# Fitting a minibinder to a helix and loop of L-rhamnose mutarotase

A surface that mixes charges, nonpolar side chains and exposed backbone poses a problem: a binder must cover the greasy parts while compensating the polar groups for the water they lose. This site on bacterial L-rhamnose mutarotase presents such a mixture across a helix and neighbouring loops.

Target sequence: MPSYAWVLGVRPGYEDEYRRRHDELWPEMADCLRAAGIRNYHIFRHGLTLFGYFETDDLEATITALREDPVNRRWSDYMADIMQVDLDPRTGFPFLLPRQWSLD

Starting binder, 82 residues: ESLREFVRREYRDVETLEEAVAARRRIAERIAGAPDAELSDPSNDTFLWLIERFYRLAENNRDDPAASRRALRNLREFLELN

Predicted starting complex, target first:
């Protein structure tokens, strides 16, 4: 299953709030992520920088599903006030990082 | 002029948050007058949400002009691509 990564920022002072919101992830948002085909989703933080890793068999289908799902829209709007993000104008999704290396 | 064409035209030359606020106000007026069929089209719903998302990034970064302008550049580029 292909893997992808992104990097985003959290606004200064909101590191704990970012963690709390994910600890309390809406059940319907978890359902949304799974329905979009996402597996093995992990988020790591260093300072104000967040690193996300996820797997999906069809990236374009995943991005399309997330953009069109009202639950993901509400989650994105909810998170926006504590995030510092750049969105890829091609997709409206965070920029994905170029793969540098992998090992099976 | 379709809703998408109107939105593209309003944001095409927007470079500052002040200009974006004005454009967004005119878009809101256009939406208020739009036919129900146009507003119920799911592709328009997704399009408007994405445009608003870029706008909100610019607005939320009003105290960081470089970040705000970057959000508006991405908004214009999104409109060129979609």
């Amino acid at each position: 299953m292909p893997s992808y990564a992104w990097v985003l920022g959290v606004r200064p002072g909101y590191e704990d709030e970012y963690r709390r919101r994910h600890d309390e992830l809406w059940p319907e948002m978890a359902d949304c992520l799974r329905a979009a085909g996402i597996r093995n989703y992990h988020i790591f933080r260093h300072g104000l920088t967040l690193f996300g890793y996820f797997e999906t068999d069809d990236l374009e289908a995943t991005i399309t599903a997330l953009r069109e799902d009202p639950v993901n829209r509400r989650w994105s709007d909810y998170m926006a006030d504590i995030m510092q993000v750049d969105l890829d104008p091609r997709t409206g999704f965070p920029f994905l990082l170029p793969r540098q290396w992998s090992l099976d | 002029e379709s809703l998408r064409e109107f939105v593209r035209r309003e944001y095409r030359d927007v470079e500052t948050l002040e200009e974006a606020v004005a454009a967004r106000r005119r878009i809101a007026e256009r939406i208020a007058g739009a036919p129900d069929a146009e507003l119920s089209d799911p592709s328009n719903d997704t399009f408007l949400w994405l445009i608003e998302r870029f706008y909100r990034l610019a607005e939320n970064n009003r105290d960081d002009p470089a970040a705000s302008r970057r959000a508006l550049r991405n908004l214009r580029e999104f409109l060129e691509l979609n």

The binder's fourth helix runs from target Arg67 and Arg73 toward Val85 and Leu87, while its fifth meets target Asp86, Pro89 and Arg90. Each variant is made from the template, the best design so far. Mutated residues always belong to the binder, and their contact partners to the target. All structures and binding changes are computed predictions, unconfirmed by measurement.

## Phe54Tyr and Leu81Arg

Phe54 rests against target Leu87, Pro89 and Gly92, and Leu81 against Arg90. Per the model, binding moves downward, so the template stands. No reliable pose emerges. A buried hydroxyl or repulsion from Arg90 could be responsible.

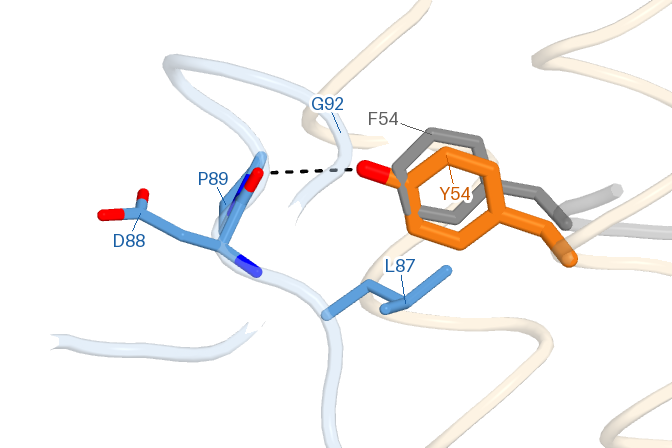
Phe54Tyr, with the old side chain gray, the new one orange, and target Leu87, Asp88, Pro89 and Gly92 blue. These views use one predicted model apiece and draw its polar contacts as dashes; a bond that most other predictions lack is treated as absent in the text.

## Asp45Glu

Asp45 forms a salt bridge with target Arg73. The predicted consequence of lengthening it is strengthened binding, and this variant becomes the template. Glu45 keeps the bridge, while binder Arg70 loses its own to Asp86. Extra reach may ease the pairing, but the contacts do not explain the gain.

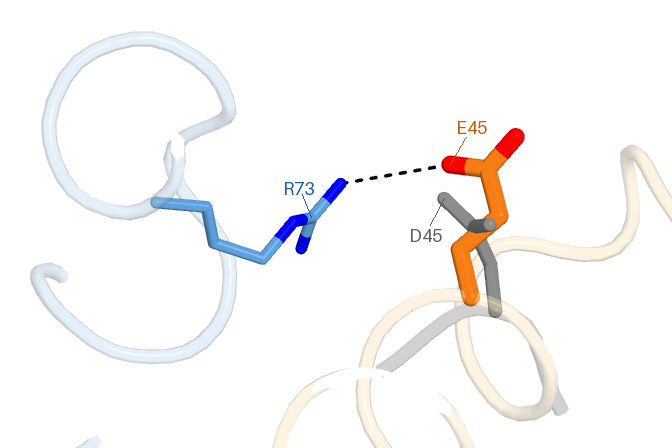
Asp45Glu beside target Arg73.

## Trp49Gln

Trp49 lies against target Arg73 and Ser76 and hydrogen-bonds to Asp77. Judged against the template, the variant's modelled hold is looser, and it is set aside. Gln49 finds no lasting partner, and the binder sits differently. Glutamine can donate a hydrogen bond but probably cannot replace the broad indole surface.

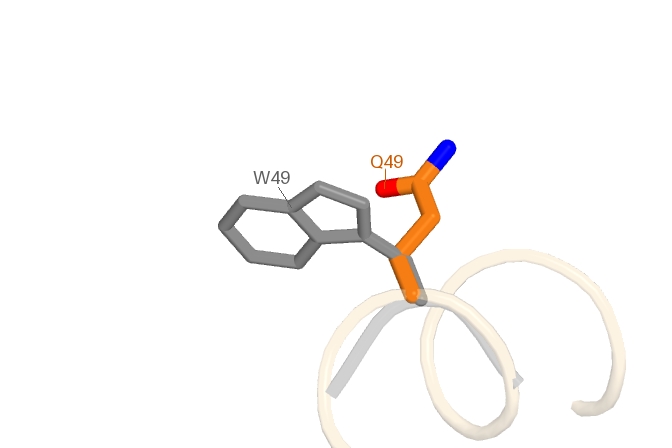
Trp49Gln, with the old binder laid onto the new pose.

## Leu81Pro

Leu81 touches target Arg90. Built from the template, the proline variant is predicted to be the weaker binder and is dropped. Pro81 makes no persistent contact, although binder Arg70 regains its bridge to Asp86. Lost packing or a disturbed helix end may account for the decline.

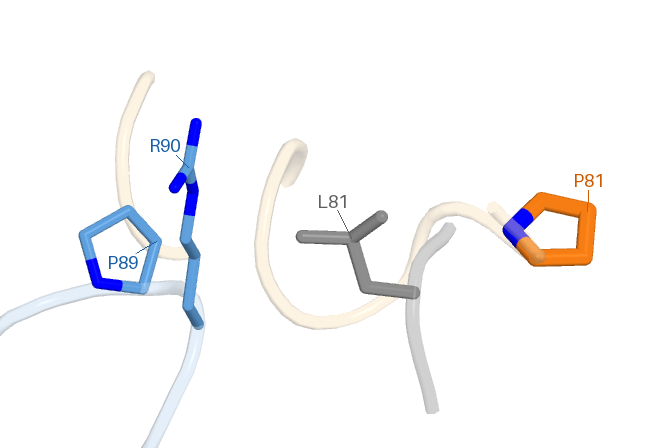
Leu81Pro near target Pro89 and Arg90.

## Trp49Glu and Phe78Val

Trp49 engages target Arg73, Ser76 and Asp77, while Phe78 covers Pro89. Computed binding moves sharply downward, leaving the template in place. The binder cannot be placed with confidence. Losing two aromatic rings and bringing a carboxylate near Asp77 are plausible causes.

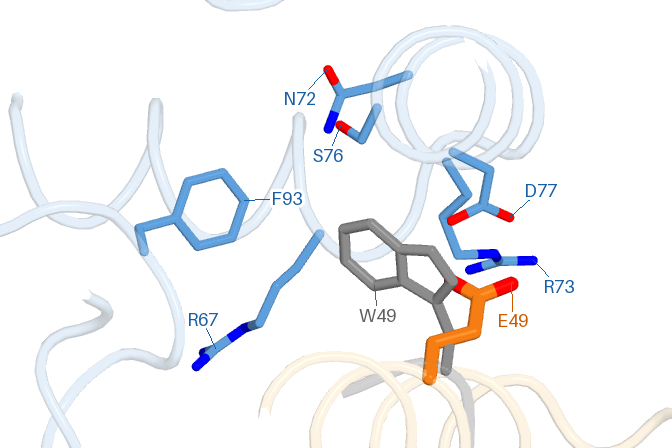
Trp49Glu laid onto the earlier pose, near target Arg67, Arg73, Ser76 and Asp77.

## Asn60Ser

Asn60 only grazes target Arg11. The expected consequence of this mutation is roughly preserved binding, and the template is retained. Serine grazes the same residue, and binder Arg70 recovers its bridge to Asp86. The asparagine amide apparently contributes little in this setting.

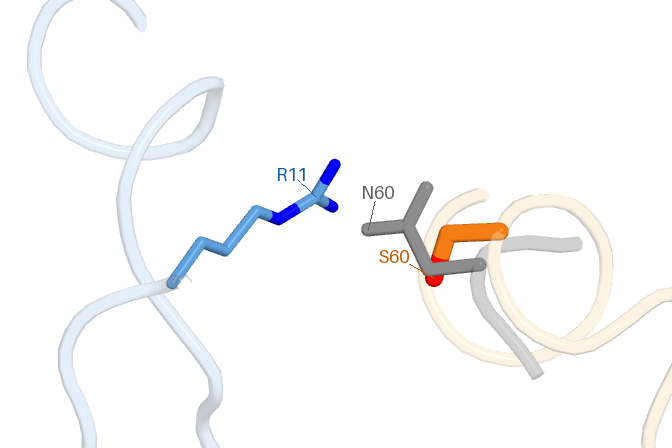
Asn60Ser beside target Arg11.

## Leu57Tyr and Ala71Arg

Leu57 contacts target Val85 and Leu87, whereas Ala71 has no regular partner. The variant's predicted hold is far firmer than the template's, and both mutations are carried forward.

Tyr57 extends the packing to Ala80 and Met83. Arg71 lies against Val85, hydrogen-bonds to its backbone and to Gln84, and forms a salt bridge with Asp86. Elsewhere, binder Phe54 reaches Asp88, Asn60 bonds to the Ala80 backbone and Asn61 to Gln84, while Glu45 loses its bridge. Broader engagement of the loop probably explains the gain, though neither mutation can be credited alone.

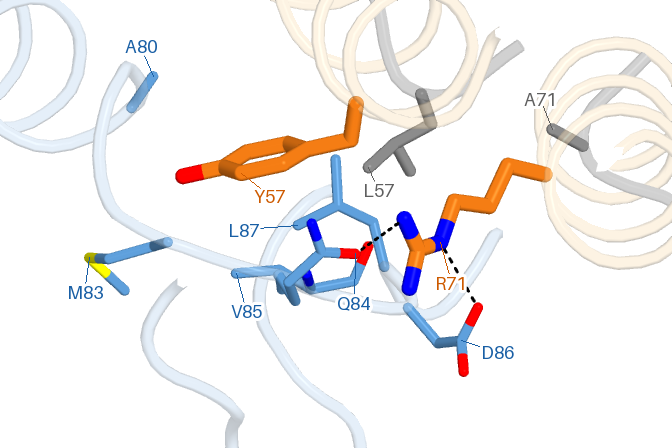
Leu57Tyr and Ala71Arg with target Ala80 and Met83 through Leu87.

## Tyr57Trp and Arg71His

Tyr57 covers target Ala80, Met83, Val85 and Leu87, and Arg71 bonds along Gln84 through Asp86. This variant is modelled as much the weaker binder and is discarded. Trp57 adds contact with Gln84, but His71 merely leans on Asp86. Binder Asn60 and Asn74 lose hydrogen bonds to the target backbone, and Phe54 leaves Asp88. Extra ring surface seemingly cannot repay the lost polar network.

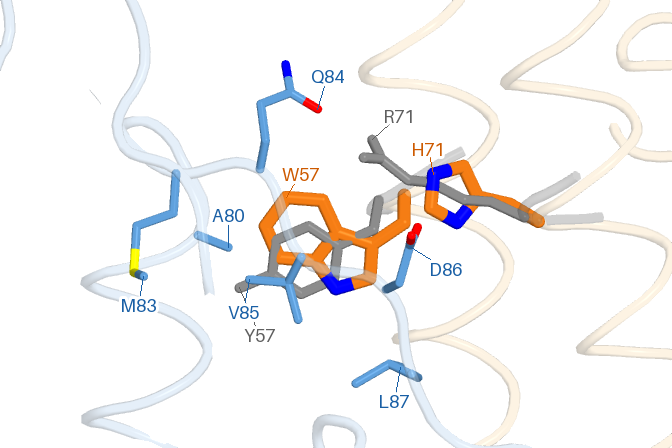
Tyr57Trp and Arg71His with target Ala80 and Met83 through Leu87.

## Trp49Asp and Asn74Phe

Trp49 meets target Arg73, Ser76 and Asp77; Asn74 bonds to the Leu87 backbone and touches Pro89. Per the model, binding falls steeply, and the template stays. No dependable pose is found. Removing the indole may be sufficient cause, although phenylalanine could also crowd the loop.

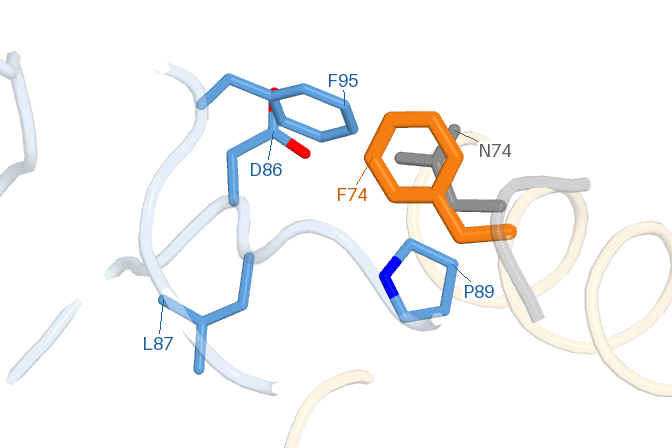
Asn74Phe among target Asp86, Leu87, Pro89 and Phe95.

## Asn74Gly

This mutation removes the side chain that meets target Pro89 and the Leu87 backbone. The computed consequence is essentially preserved binding, with no change of template. Gly74 just brushes Pro89, binder Arg70 gains packing against Asp86, and Phe54 leaves Asp88. The asparagine's hydrogen bond therefore appears dispensable.

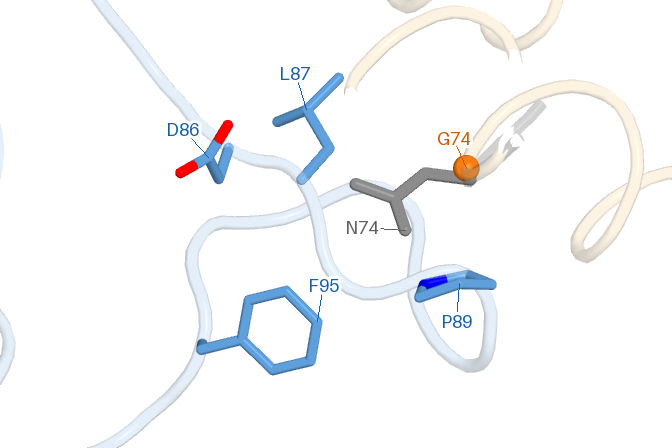
Asn74Gly among target Asp86, Leu87, Pro89 and Phe95.

## Trp49Val and Arg71Tyr

Trp49 contacts the target helix at Arg73, Ser76 and Asp77, and Arg71 the loop at Gln84 through Asp86. Against the template, the predicted hold is far looser, so neither mutation is kept. The resulting pose is uncertain, perhaps because two separate attachment points are disrupted together.

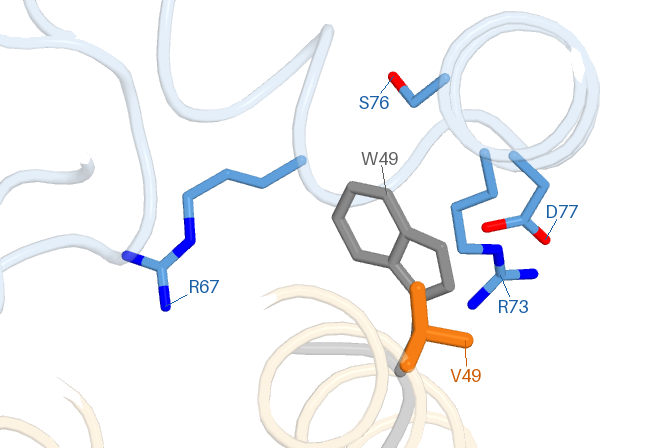
Trp49Val with target Arg67, Arg73, Ser76 and Asp77.

## Leu50Val and Phe54Tyr

Leu50 touches target Arg67 and Gly92, while Phe54 spans Leu87, Asp88, Pro89 and Gly92. The variant is expected to be the weaker binder and is not adopted. Val50 retains only Arg67. Tyr54 bonds to the Asp88 backbone but stops packing against Asp88 and Pro89, and binder Phe78 reaches Gly92. The new contacts apparently fail to offset those lost.

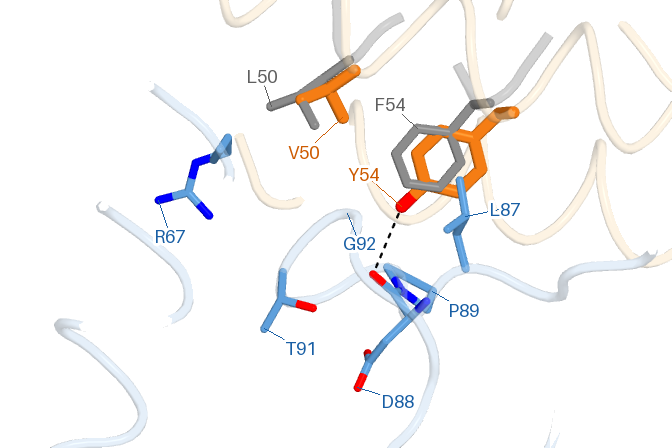
Leu50Val and Phe54Tyr near target Arg67, Leu87, Asp88, Pro89 and Gly92.

## Tyr57Arg and Asn60Leu

Tyr57 lies over target Ala80, Met83, Val85 and Leu87. Asn60 bonds to the Ala80 backbone and, through its own backbone, to Arg11. Modelled binding moves upward, making this variant the template.

Arg57 still covers Val85 and Leu87 and now hydrogen-bonds to the backbones of Ala80 and Met83. Leu60 keeps the Arg11 bond and settles against Ala80 and Asp81. Binder Asn74 gains a hydrogen bond to Asp86 as Arg70 loses its bridge there. The mutations may be complementary, with arginine satisfying backbone carbonyls while leucine takes over the packing at Ala80.

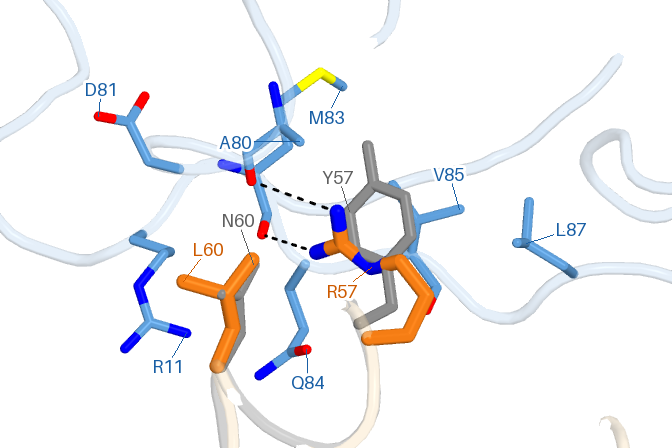
Tyr57Arg and Asn60Leu with target Arg11, Ala80, Asp81, Met83, Val85 and Leu87.

## Glu45His and Arg57Lys

Glu45 now scarcely reaches target Arg73, whereas Arg57 bonds to Ala80 and Met83 and covers Val85 and Leu87. The predicted consequence is greatly weakened binding, and the template stands. No trustworthy pose results. Lysine may be unable to span the carbonyls as a guanidinium group does, but histidine could share the blame.

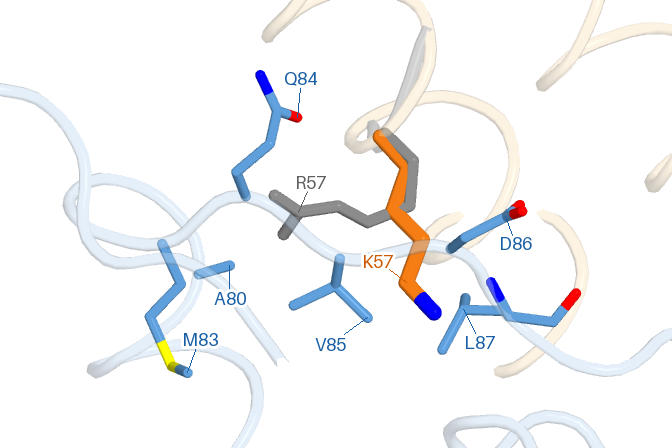
Arg57Lys laid onto the earlier pose, with target Ala80 and Met83 through Leu87.

## Leu50Lys and Arg57Pro

Leu50 rests on target Arg67, and Arg57 links Ala80, Met83, Val85 and Leu87. Judged against the template, the computed hold is far looser, and the variant is dropped. Its placement is unresolved. Proline probably distorts the helix while removing the side-chain hydrogen bonds, and lysine may repel Arg67.

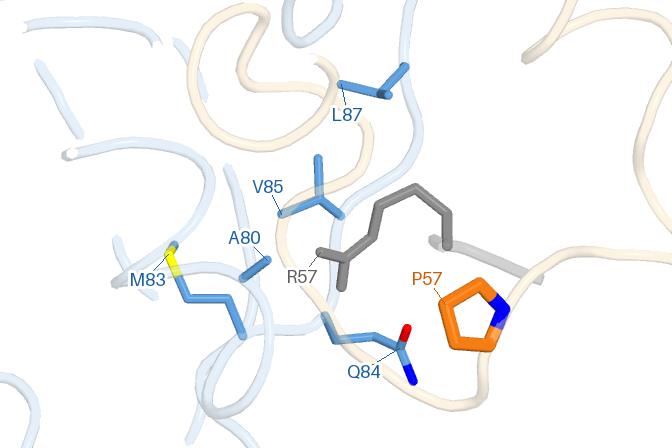
Arg57Pro laid onto the earlier pose, with target Ala80, Met83, Gln84, Val85 and Leu87.

## Arg56Met and Arg71Val

Arg56 bonds to the backbone of target Asp77 and touches Ala80; Arg71 bonds to the Val85 backbone and touches Asp86. The variant is predicted to be much the weaker binder, and the template remains. No convincing pose is obtained. Neither new side chain can donate a hydrogen bond, which may explain the loss.

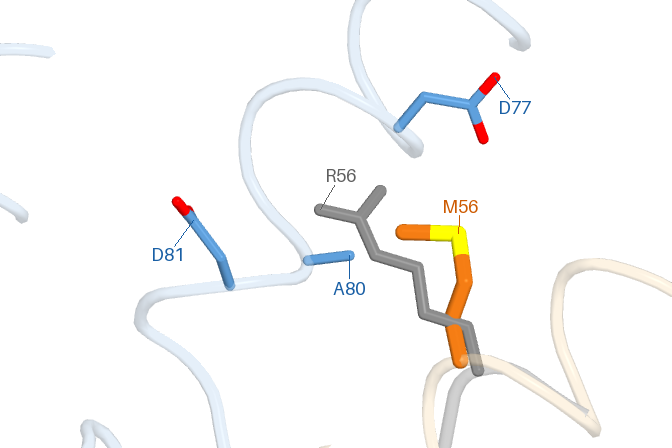
Arg56Met laid onto the earlier pose, with target Asp77, Ala80 and Asp81.

## Asp45Glu, Leu57Arg, Asn60Leu and Ala71Arg together

The best design carries these four mutations. It has a confidently modelled interface and is predicted to bind far better than the starting binder.

Final sequence: ESLREFVRREYRDVETLEEAVAARRRIAERIAGAPDAELSDPSNETFLWLIERFYRRAELNRDDPAASRRRLRNLREFLELN

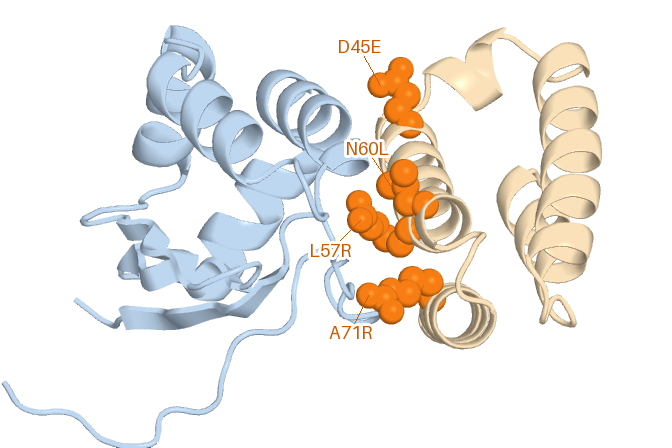
The final complex, with the target pale blue, the binder pale orange and the side chains that differ from the start as orange spheres.

Against the target helix, the predictions favor tryptophan at binder position 49, which combines broad packing with a hydrogen bond. They also prefer glutamate to aspartate at 45, although its salt bridge does not persist. Along target Asp77 through Asp86, they favor long hydrogen-bond donors that reach exposed backbone: binder Arg56, Arg57 and Arg71, with Leu60 packing alongside. Nonpolar binder residues Leu50, Phe54, Phe78 and Leu81 cover target Arg67 and the loop around Pro89. Apart from positions 45, 49 and 81, these preferences rest on paired mutations.

The predictions tolerate glycine at binder position 74. They disfavor smaller residues at 49, proline in the contacting helices, and variants that put tyrosine at 54, remove arginine from 71, or swap leucine for a positive charge beside a target arginine.